The target is a putative zinc-finger domain-containing protein from Burkholderiaceae.

Target sequence: MPLGNCKDVTRLLSDALDRALTVNERLRVRVHLPACSGCRQYRKQIALLREAARVAAGHGPDGAEEAD

Starting antibody Fv, numbered sequentially along each chain: VH: QVQLVQSGAEVKKPGASVKVSCKGSGYTFAKYYLHWVRQAPGQRLEWIGEILAEPGYIKYNQKFKGRVTLTVDISASTAYMELSSLRSEDTAVYYCARDTDDVFYPSLDIWGQGTLVTVSS VL: DVVMTQSPLSLPVTPGEPASISCRSSQSLGDGDNNPDLNWYLQKPGQSPQLLIYGASNRFSGVPDRFSGSGSGTDFTLKISRVEAEDVGVYYCMQELFWPYTFGQGTKVEIK

A model of the two together, with the target as the first chain:
């Protein structure tokens, strides 16, 4: 048995790369993260991927769109 | 313009209750967690609790559970914090603050102007 | 509760000089490369707190480059590379991972 909702939470974190999470999905993540260091580590990895994806799409490292 | 505007200063006697309002504008109020934080004179900020109007999620700092009630009127884009059985130690500025909707970087990005509550005999 | 401890509590600075503020948590907010839920706020005189740094190291929109944050685990630092008169106020760290969320004591930065 996974540590509670770990598979669901990691899937939601991955989904957040490409879409806004719903309110209920954000709540599910929020209540789980204090209890699971593995999911907190995964969130860091996904946050780094989100930043890399933003840079590849032409946004700056701070999330700001670059001007000409 | 995203704003949180709070109700005016209050003076109360020990044992009374106070209800502070916080009206949001410029954003979808029910979409974001709203936090309540207080600051007694010369002291650190202290988290009271958070509320998310839909689906009606509330989390209280256990220090205040039993004395504090958080509510939201979604149609008015207004949150309320009610603190009962007031003591002199409850004298503080009370803030509401919006949390972000970002699961990667939660933070309090918009703050109300604060409401001074004074409890004196 | 996670105790957040700031030092120094008072920091008089000369304009144009650097400032450094330490924040320590009684419990790890994320080891190594974890995404720490550690935020920094500035409360200028007579104002509400305002967000400066989120996730330990990310500047909030509109925050000047002279502000930088770093740290992980239990040890976090806010640096101001060149203090300006507008930077005076009380700086707070906050952890937003474990309930109840908690703030440091504050560091009062003032011009000497």
């Amino acid at each position: 048995m996974p540590l509670g909702n770990c598979k669901d939470v990691t899937r939601l974190l991955s989904d957040a790369l490409d879409r806004a999470l719903t309110v209920n999905e954000r709540l599910r993540v929020r209540v789980h993260l204090p209890a699971c260091s593995g999911c907190r580590q995964y969130r860091k990895q996904i946050a780094l991927l989100r930043e890399a994806a933003r840079v590849a799409a032409g946004h700056g490292p701070d999330g700001a769109e670059e001007a000409d | 313009q995203v704003q949180l505007v709070q109700s005016g200063a209050e003076v109360k006697k020990p044992g009374a209750s106070v209800k502070v309002s916080c009206k949001g504008s410029g954003y979808t109020f029910a979409k974001y967690y709203l936090h309540w934080v207080r600051q007694a004179p010369g002291q650190r900020l202290e988290w009271i609790g958070e509320i998310l109007a839909e689906p009606g999620y509330i989390k209280y700092n256990q220090k205040f559970k039993g004395r504090v009630t958080l509510t939201v009127d979604i149609s008015a884009s207004t949150a309320y914090m009610e603190l009962s059985s007031l003591r002199s130690e409850d004298t503080a500025v009370y803030y509401c603050a919006r949390d972000t909707d970002d699961v990667f970087y939660p933070s309090l990005d918009i703050w109300g102007q604060g409401t001074l509550v004074t409890v004196s005999s | 509760d996670v105790v957040m401890t700031q030092s120094p509590l008072s920091l008089p600075v000369t304009p144009g000089e650097p400032a450094s503020i330490s924040c320590r948590s009684s419990q790890s907010l994320g080891d190594g490369d974890n995404n720490p839920d550690l935020n920094w706020y500035l409360q200028k005189p007579g104002q509400s707190p305002q967000l400066l740094i989120y996730g330990a190291s990310n500047r909030f929109s509109g925050v000047p480059d002279r502000f930088s944050g770093s740290g992980s685990g239990t040890d976090f630092t806010l640096k101001i590379s060149r203090v300006e008169a507008e930077d005076v106020g009380v700086y707070y760290c906050m952890q937003e991972l474990f309930w109840p969320y908690t703030f440091g004591q504050g560091t009062k930065v003032e011009i000497k």

All structures and binding effects described here come from computation, and none has been measured.

The first mutant is heavy V103M, in CDR-H3. The valine rests against target L21, R26 and V29 and makes a backbone hydrogen bond to R43. For this variant, the predicted affinity declines, so the starting Fv remains the working design. Methionine reaches target L13 and A16 but leaves R26, and hydrogen bonds are lost from heavy K31 to target R26 and from heavy H35 to target R30. The longer side chain may fit only by shifting its neighbours.

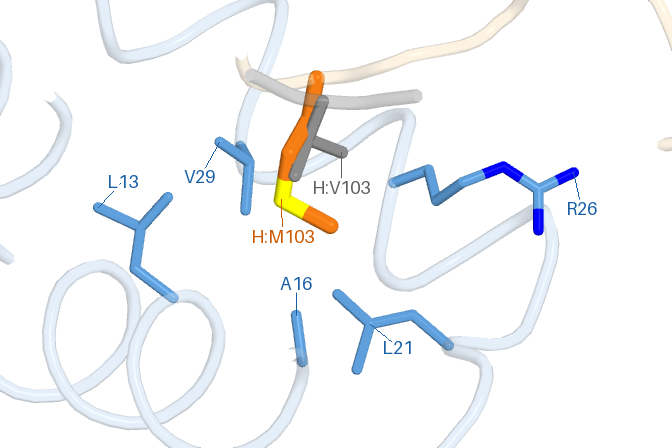
Heavy V103M near target L13, A16, L21, R26 and V29, with the old side chain in gray, the new one in orange and target residues in blue. Dashes in these pictures mark polar contacts in a single prediction; the description keeps to bonds found in a majority of the models.

Heavy D102Y replaces the adjacent aspartate, which forms a salt bridge with target R50. In our computational screen, it is predicted to weaken binding greatly, and it is not kept. The mutant cannot be placed reliably on the target, so its contacts are unknown. Exchanging the arginine's acidic partner for a bulky neutral ring is a plausible cause.

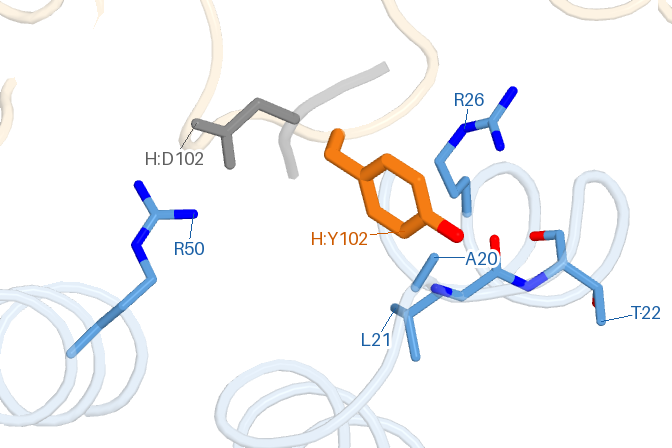
Heavy D102Y laid onto the working design's pose, with target A20, L21, T22, R26 and R50.

Heavy D101Q/D102E changes both the aspartate lying against target R26 and the one paired with target R50. With these mutations, the binder is expected to bind far less tightly, and both aspartates stay. Again there is no dependable model of the complex. Glutamate preserves the charge at heavy 102, so its extra length, the loss of the acid at heavy 101, or both could be responsible.

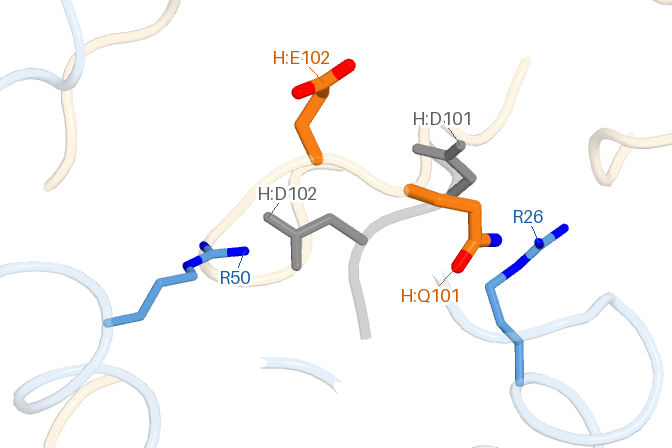
Heavy D101Q/D102E laid onto the working design's pose, with target R26 and R50.

Light Y54K/N58R alters a framework tyrosine and a CDR-L2 asparagine, neither in consistent contact with the target. For this variant, the computed affinity improves, and both mutations enter the working design. Light K54 still has no regular partner, while light R58 grazes target E51 and D62. Added positive charge may attract the target's acidic C-terminal region, but the contacts are faint and neither mutation can be credited alone.

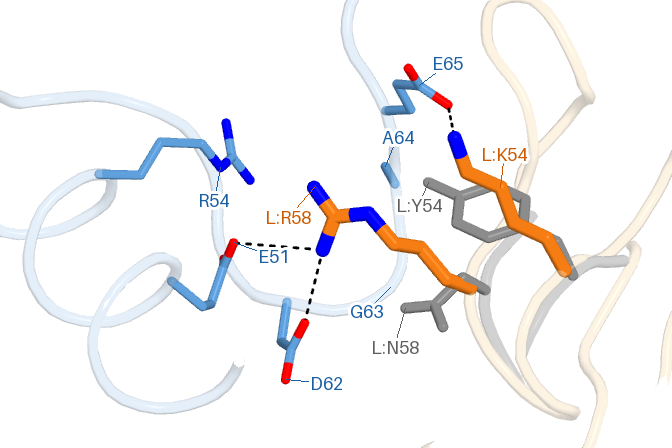
Light Y54K/N58R with target E51, R54, D62, G63, A64 and E65.

The next mutant combines heavy Y32W in CDR-H1 with light R59I in CDR-L2. The tyrosine has no lasting target contact, and the arginine only brushes target G63 and A64. The pair is predicted to weaken binding and is dropped. Tryptophan just reaches target A67, and isoleucine skims G63. Such marginal contacts explain little, though removing a positive charge near the acidic tail may contribute.

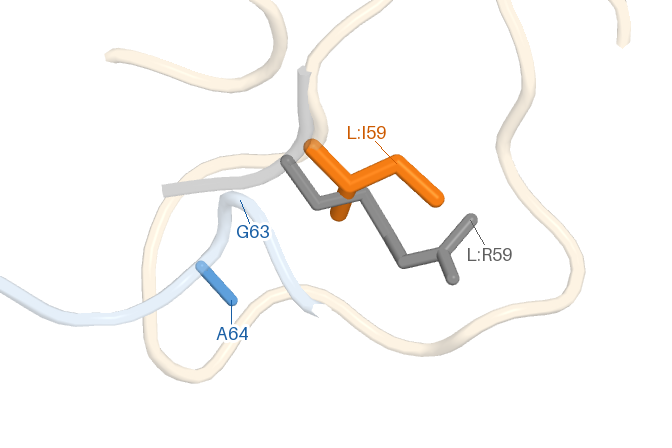
Light R59I with target G63 and A64.

Light N34D changes a CDR-L1 asparagine that sits against target K44. With it, the binder is expected to bind more tightly, and the working design takes it up. The aspartate forms a salt bridge with target R40, and neighbouring light D33 gains contact with target Q41. A small acidic side chain probably suits this basic stretch of helix, although the benefit could come from how the loop settles as much as from the bridge.

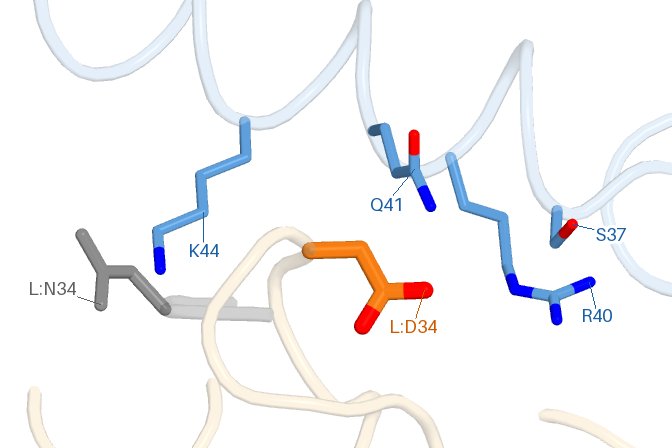
Light N34D with target S37, R40, Q41 and K44, the preceding binder laid onto the mutant's pose.

Heavy F104L is paired with light D37S. The CDR-H3 phenylalanine nestles among target L13, A16, R43, I46, A47 and R50, and the CDR-L1 aspartate forms a salt bridge with R43. For this variant, the modelled affinity falls sharply, and neither mutation is kept. Leucine no longer reaches target L13 or A16, and serine offers R43 only a hydrogen bond. Heavy V103 also loses its backbone bond to that arginine, and heavy P55 leaves target N24. Light K54 gains a salt bridge to target E65, but light R58 comes near the like charge of target R54. Poorer hydrophobic filling and a looser hold on target R43 are likely causes, which this mutant cannot separate.

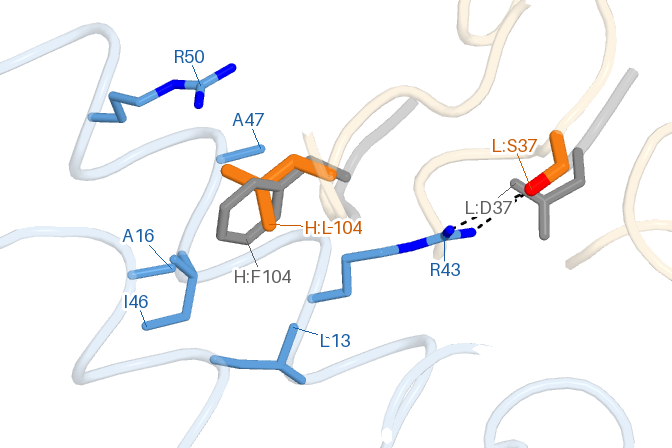
Heavy F104L and light D37S with target L13, A16, R43, I46, A47 and R50.

Heavy P55A replaces a CDR-H2 proline that leans on target N24 and L27. In the screen, it is predicted to strengthen binding, and it joins the working design. Alanine makes only glancing contact with target V23, N24 and L27. Heavy E54 now meets target V23, while heavy H35 loses its hydrogen bond to target R30. These contacts do not clearly explain the gain; removing the rigid proline may let the loop sit more comfortably.

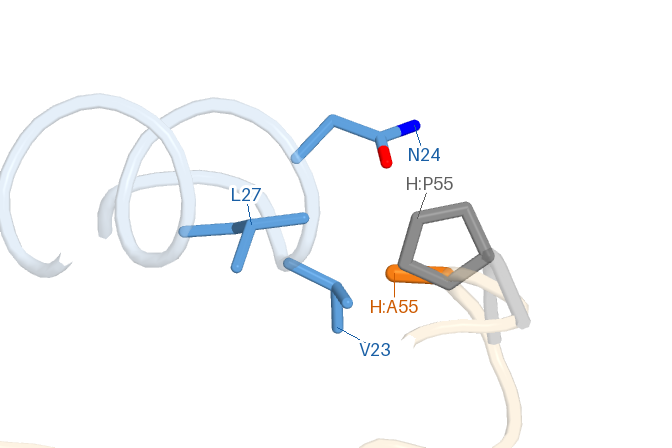
Heavy P55A with target V23, N24 and L27.

Light R59M/L97E changes an arginine at the fringe of target D62 and a CDR-L3 leucine lying against target P34 and R40. With both mutations, the binder is expected to bind less tightly, so they are left out. Methionine stays in faint contact with target D62, and glutamate forms a salt bridge with R40 but leaves P34. The bridge may add little because light D34 already pairs with that arginine. The cost could lie in lost nonpolar contact, lost charge at light 59, or both.

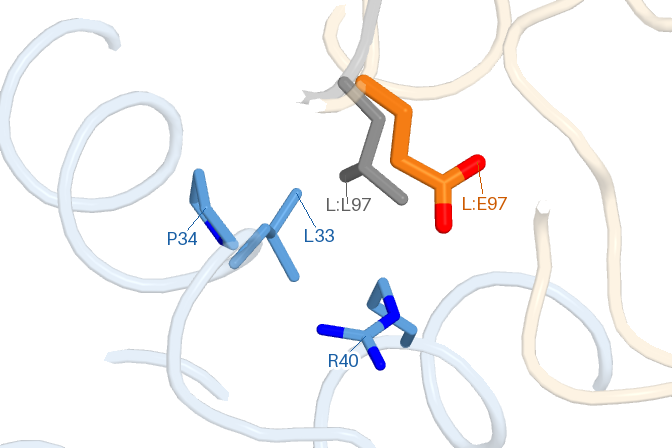
Light L97E with target L33, P34 and R40.

Light F60G removes a CDR-L2 ring that makes no persistent contact with the target. For this variant, the predicted affinity holds steady, and the working design keeps phenylalanine. Glycine does not engage the target either, which suggests that this side chain contributes little to binding.

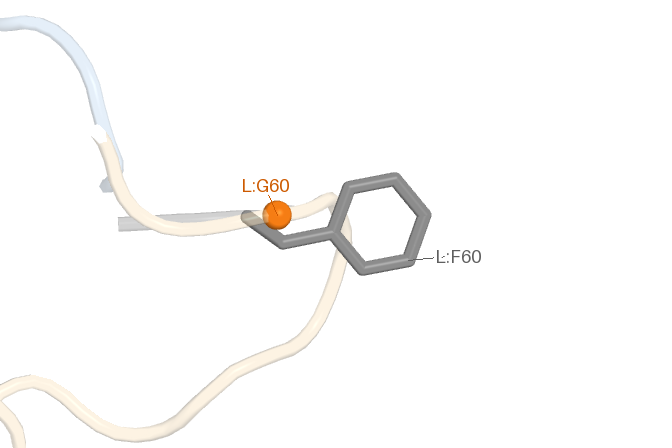
Light F60G, with no target residue near enough to be drawn.

Heavy Y33F takes the hydroxyl off a CDR-H1 tyrosine that presses against target L27 and R30. It is predicted to leave binding essentially unchanged and is not adopted. Phenylalanine keeps the same partners, so the ring probably does the work here. Elsewhere, light R58 settles against target D62 and light S61 against target E66, without evident benefit.

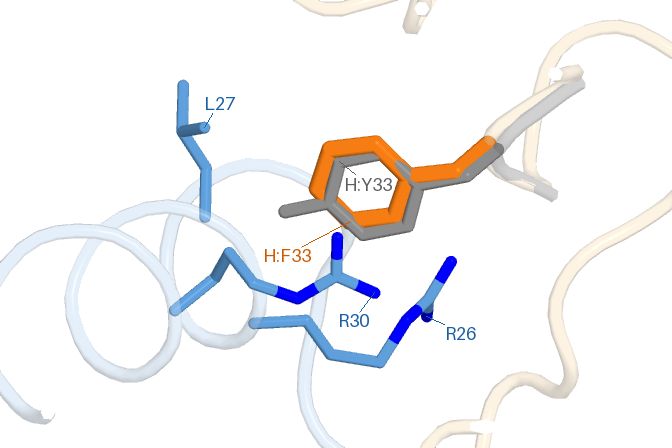
Heavy Y33F with target R26, L27 and R30.

Light D34S replaces the aspartate now paired with target R40. With serine, the binder is expected to bind about as tightly, and aspartate stays in the working design. The salt bridge disappears, but serine fits against target R40 and Q41. The bridge therefore seems dispensable, and the earlier gain over asparagine may reflect a small polar residue sitting well beside target R40.

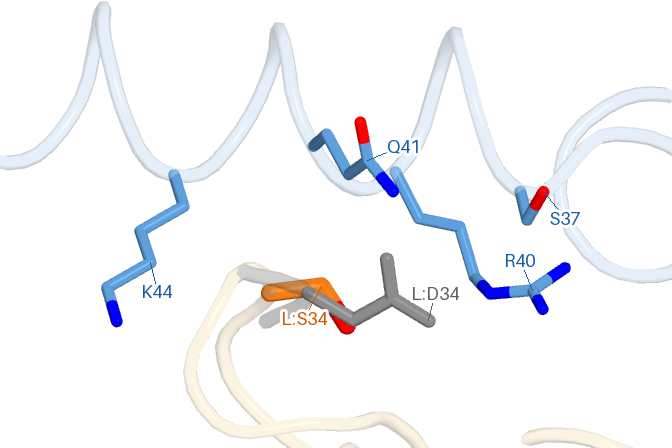
Light D34S with target S37, R40, Q41 and K44.

Heavy Y57F alters a CDR-H2 tyrosine that rests on target L27. For this variant, the computed affinity is about the same, and tyrosine is retained. Phenylalanine lies on the same leucine. As at heavy 33, the hydroxyl appears to matter little where a ring covers a nonpolar side chain.

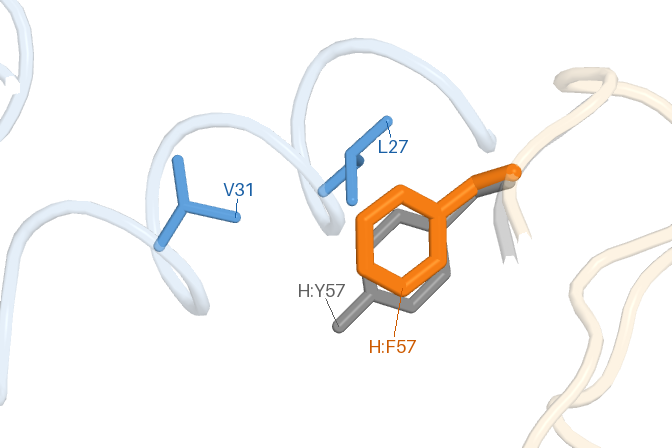
Heavy Y57F with target L27 and V31.

Light D34R/S61R puts arginines in place of the aspartate paired with target R40 and a CDR-L2 serine with no regular target partner. In the screen, the pair is predicted to weaken binding, and it is set aside. Light R34 loses the salt bridge and lies against target K44. Light R61 contacts target E65, including through a backbone hydrogen bond, and light R59 meets target G63. A long, positive side chain beside target R40 and K44 is the likelier liability, though it is not tested alone.

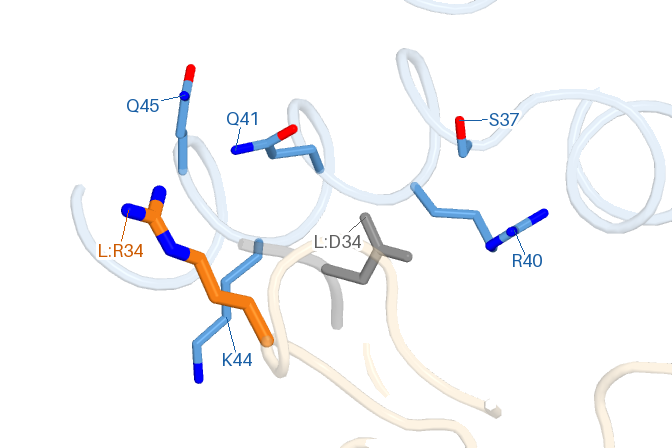
Light D34R with target S37, R40, Q41, K44 and Q45.

Light N35I changes a CDR-L1 asparagine that touches target K44 and makes a backbone hydrogen bond to R43. With it, the binder is expected to bind roughly as tightly, and the working design is unchanged. Isoleucine preserves both interactions and also lies along target R43. A bond made through the backbone can survive a side-chain swap, which may explain the tolerance.

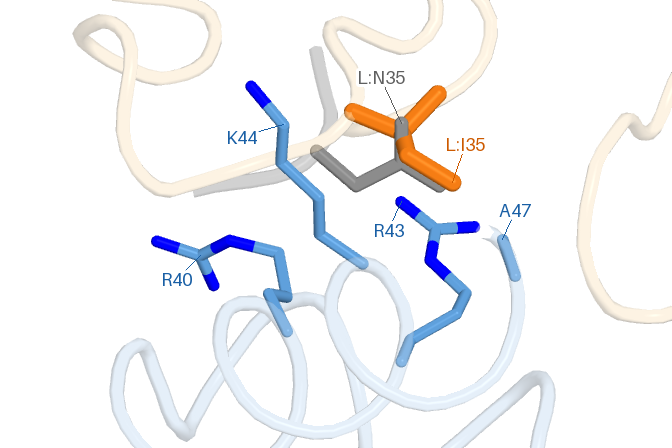
Light N35I with target R40, R43, K44 and A47.

Heavy F104Q comes together with light F98L. The heavy-chain ring sits among target L13, A16, R43, I46, A47 and R50, while the CDR-L3 ring covers target P34. For this variant, the predicted affinity declines, and both phenylalanines stay. Glutamine gives up target L13, A16 and I46, and leucine scarcely reaches P34. Light L97 also leaves target R40. Heavy H35 regains its hydrogen bond to target R30, heavy V103 meets target L13 and light R58 meets target D62, but these apparently fail to offset the hydrophobic contact lost at one or both mutated sites.

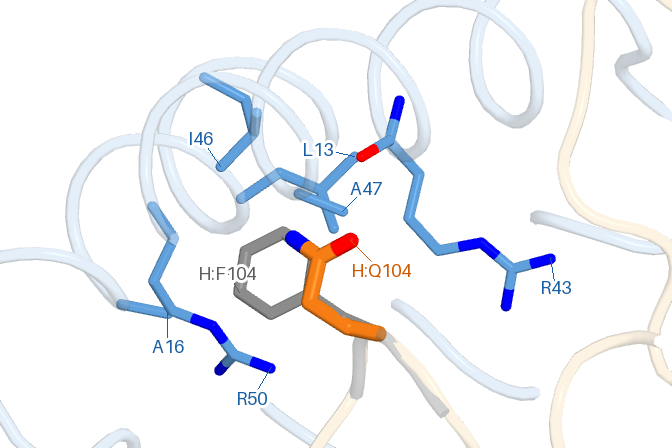
Heavy F104Q with target L13, A16, R43, I46, A47 and R50.

Light G32N adds a side chain to a CDR-L1 glycine whose backbone forms a hydrogen bond with target K44. It is predicted to leave binding much as it is, and it is not carried forward. Asparagine keeps that bond and adds no contact, suggesting that the main chain is what counts here.

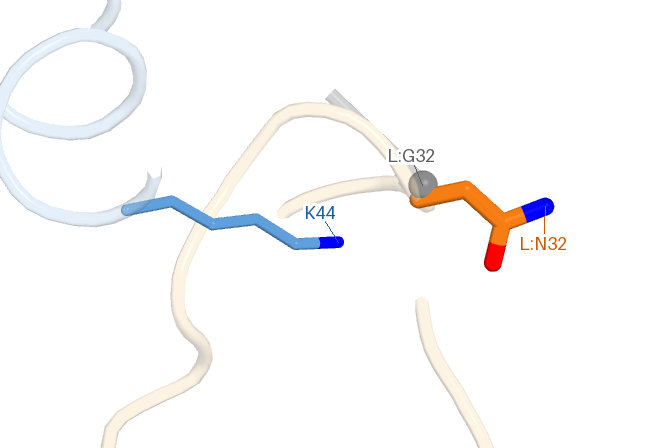
Light G32N with target K44.

The best design overall carries heavy P55A and light N34D/Y54K/N58R, and it is predicted to bind far more tightly than the starting Fv.

Final sequence: VH: QVQLVQSGAEVKKPGASVKVSCKGSGYTFAKYYLHWVRQAPGQRLEWIGEILAEAGYIKYNQKFKGRVTLTVDISASTAYMELSSLRSEDTAVYYCARDTDDVFYPSLDIWGQGTLVTVSS VL: DVVMTQSPLSLPVTPGEPASISCRSSQSLGDGDDNPDLNWYLQKPGQSPQLLIKGASRRFSGVPDRFSGSGSGTDFTLKISRVEAEDVGVYYCMQELFWPYTFGQGTKVEIK

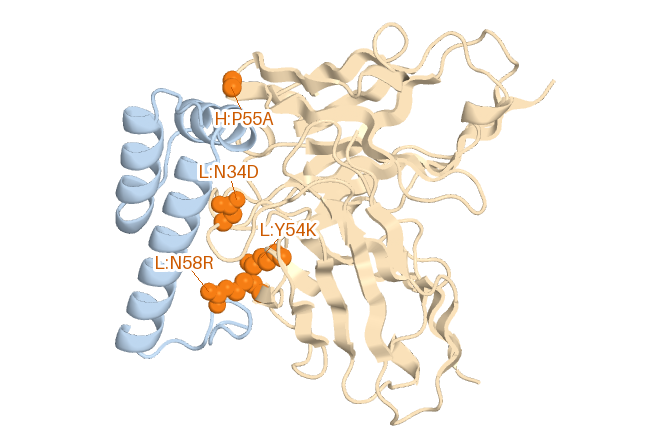
The final complex, with the target in pale blue, the binder in pale orange, and heavy P55A and light N34D/Y54K/N58R as orange spheres.

Against this target, the predictions favor a hydrophobic CDR-H3 tip surrounded by acidic partners for the target's arginines. Heavy F104 reaches the nonpolar patch of target L13, A16 and I46, and compact valine is preferred to methionine at heavy 103. Heavy D102 pairs with target R50, and light D37 with target R43. Every mutant that alters these binder residues is predicted to bind less well, although only heavy 102 and 103 are changed alone. Heavy E50, heavy D99 and light E96 form salt bridges with target R30; they look central but are not varied.

Around that core, the models favor alanine over proline at heavy 55, aspartate or serine at light 34, and the basic pair light K54 and R58 near the target's acidic tail. Either tyrosine or phenylalanine serves at heavy 33 and 57, against target L27. Light 32 and 35, which bond through the backbone, tolerate the replacements tried, as does light 60 away from the interface.

The predictions argue against replacing the short acids at heavy 101 and 102 or lengthening heavy 103. On the less certain evidence of paired mutations, they also discourage giving up the ring at heavy 104, the acid at light 37, the nonpolar cover that light L97 and F98 give target P34, or the arginine at light 59, and they disfavor placing positive charge beside target R40 and K44.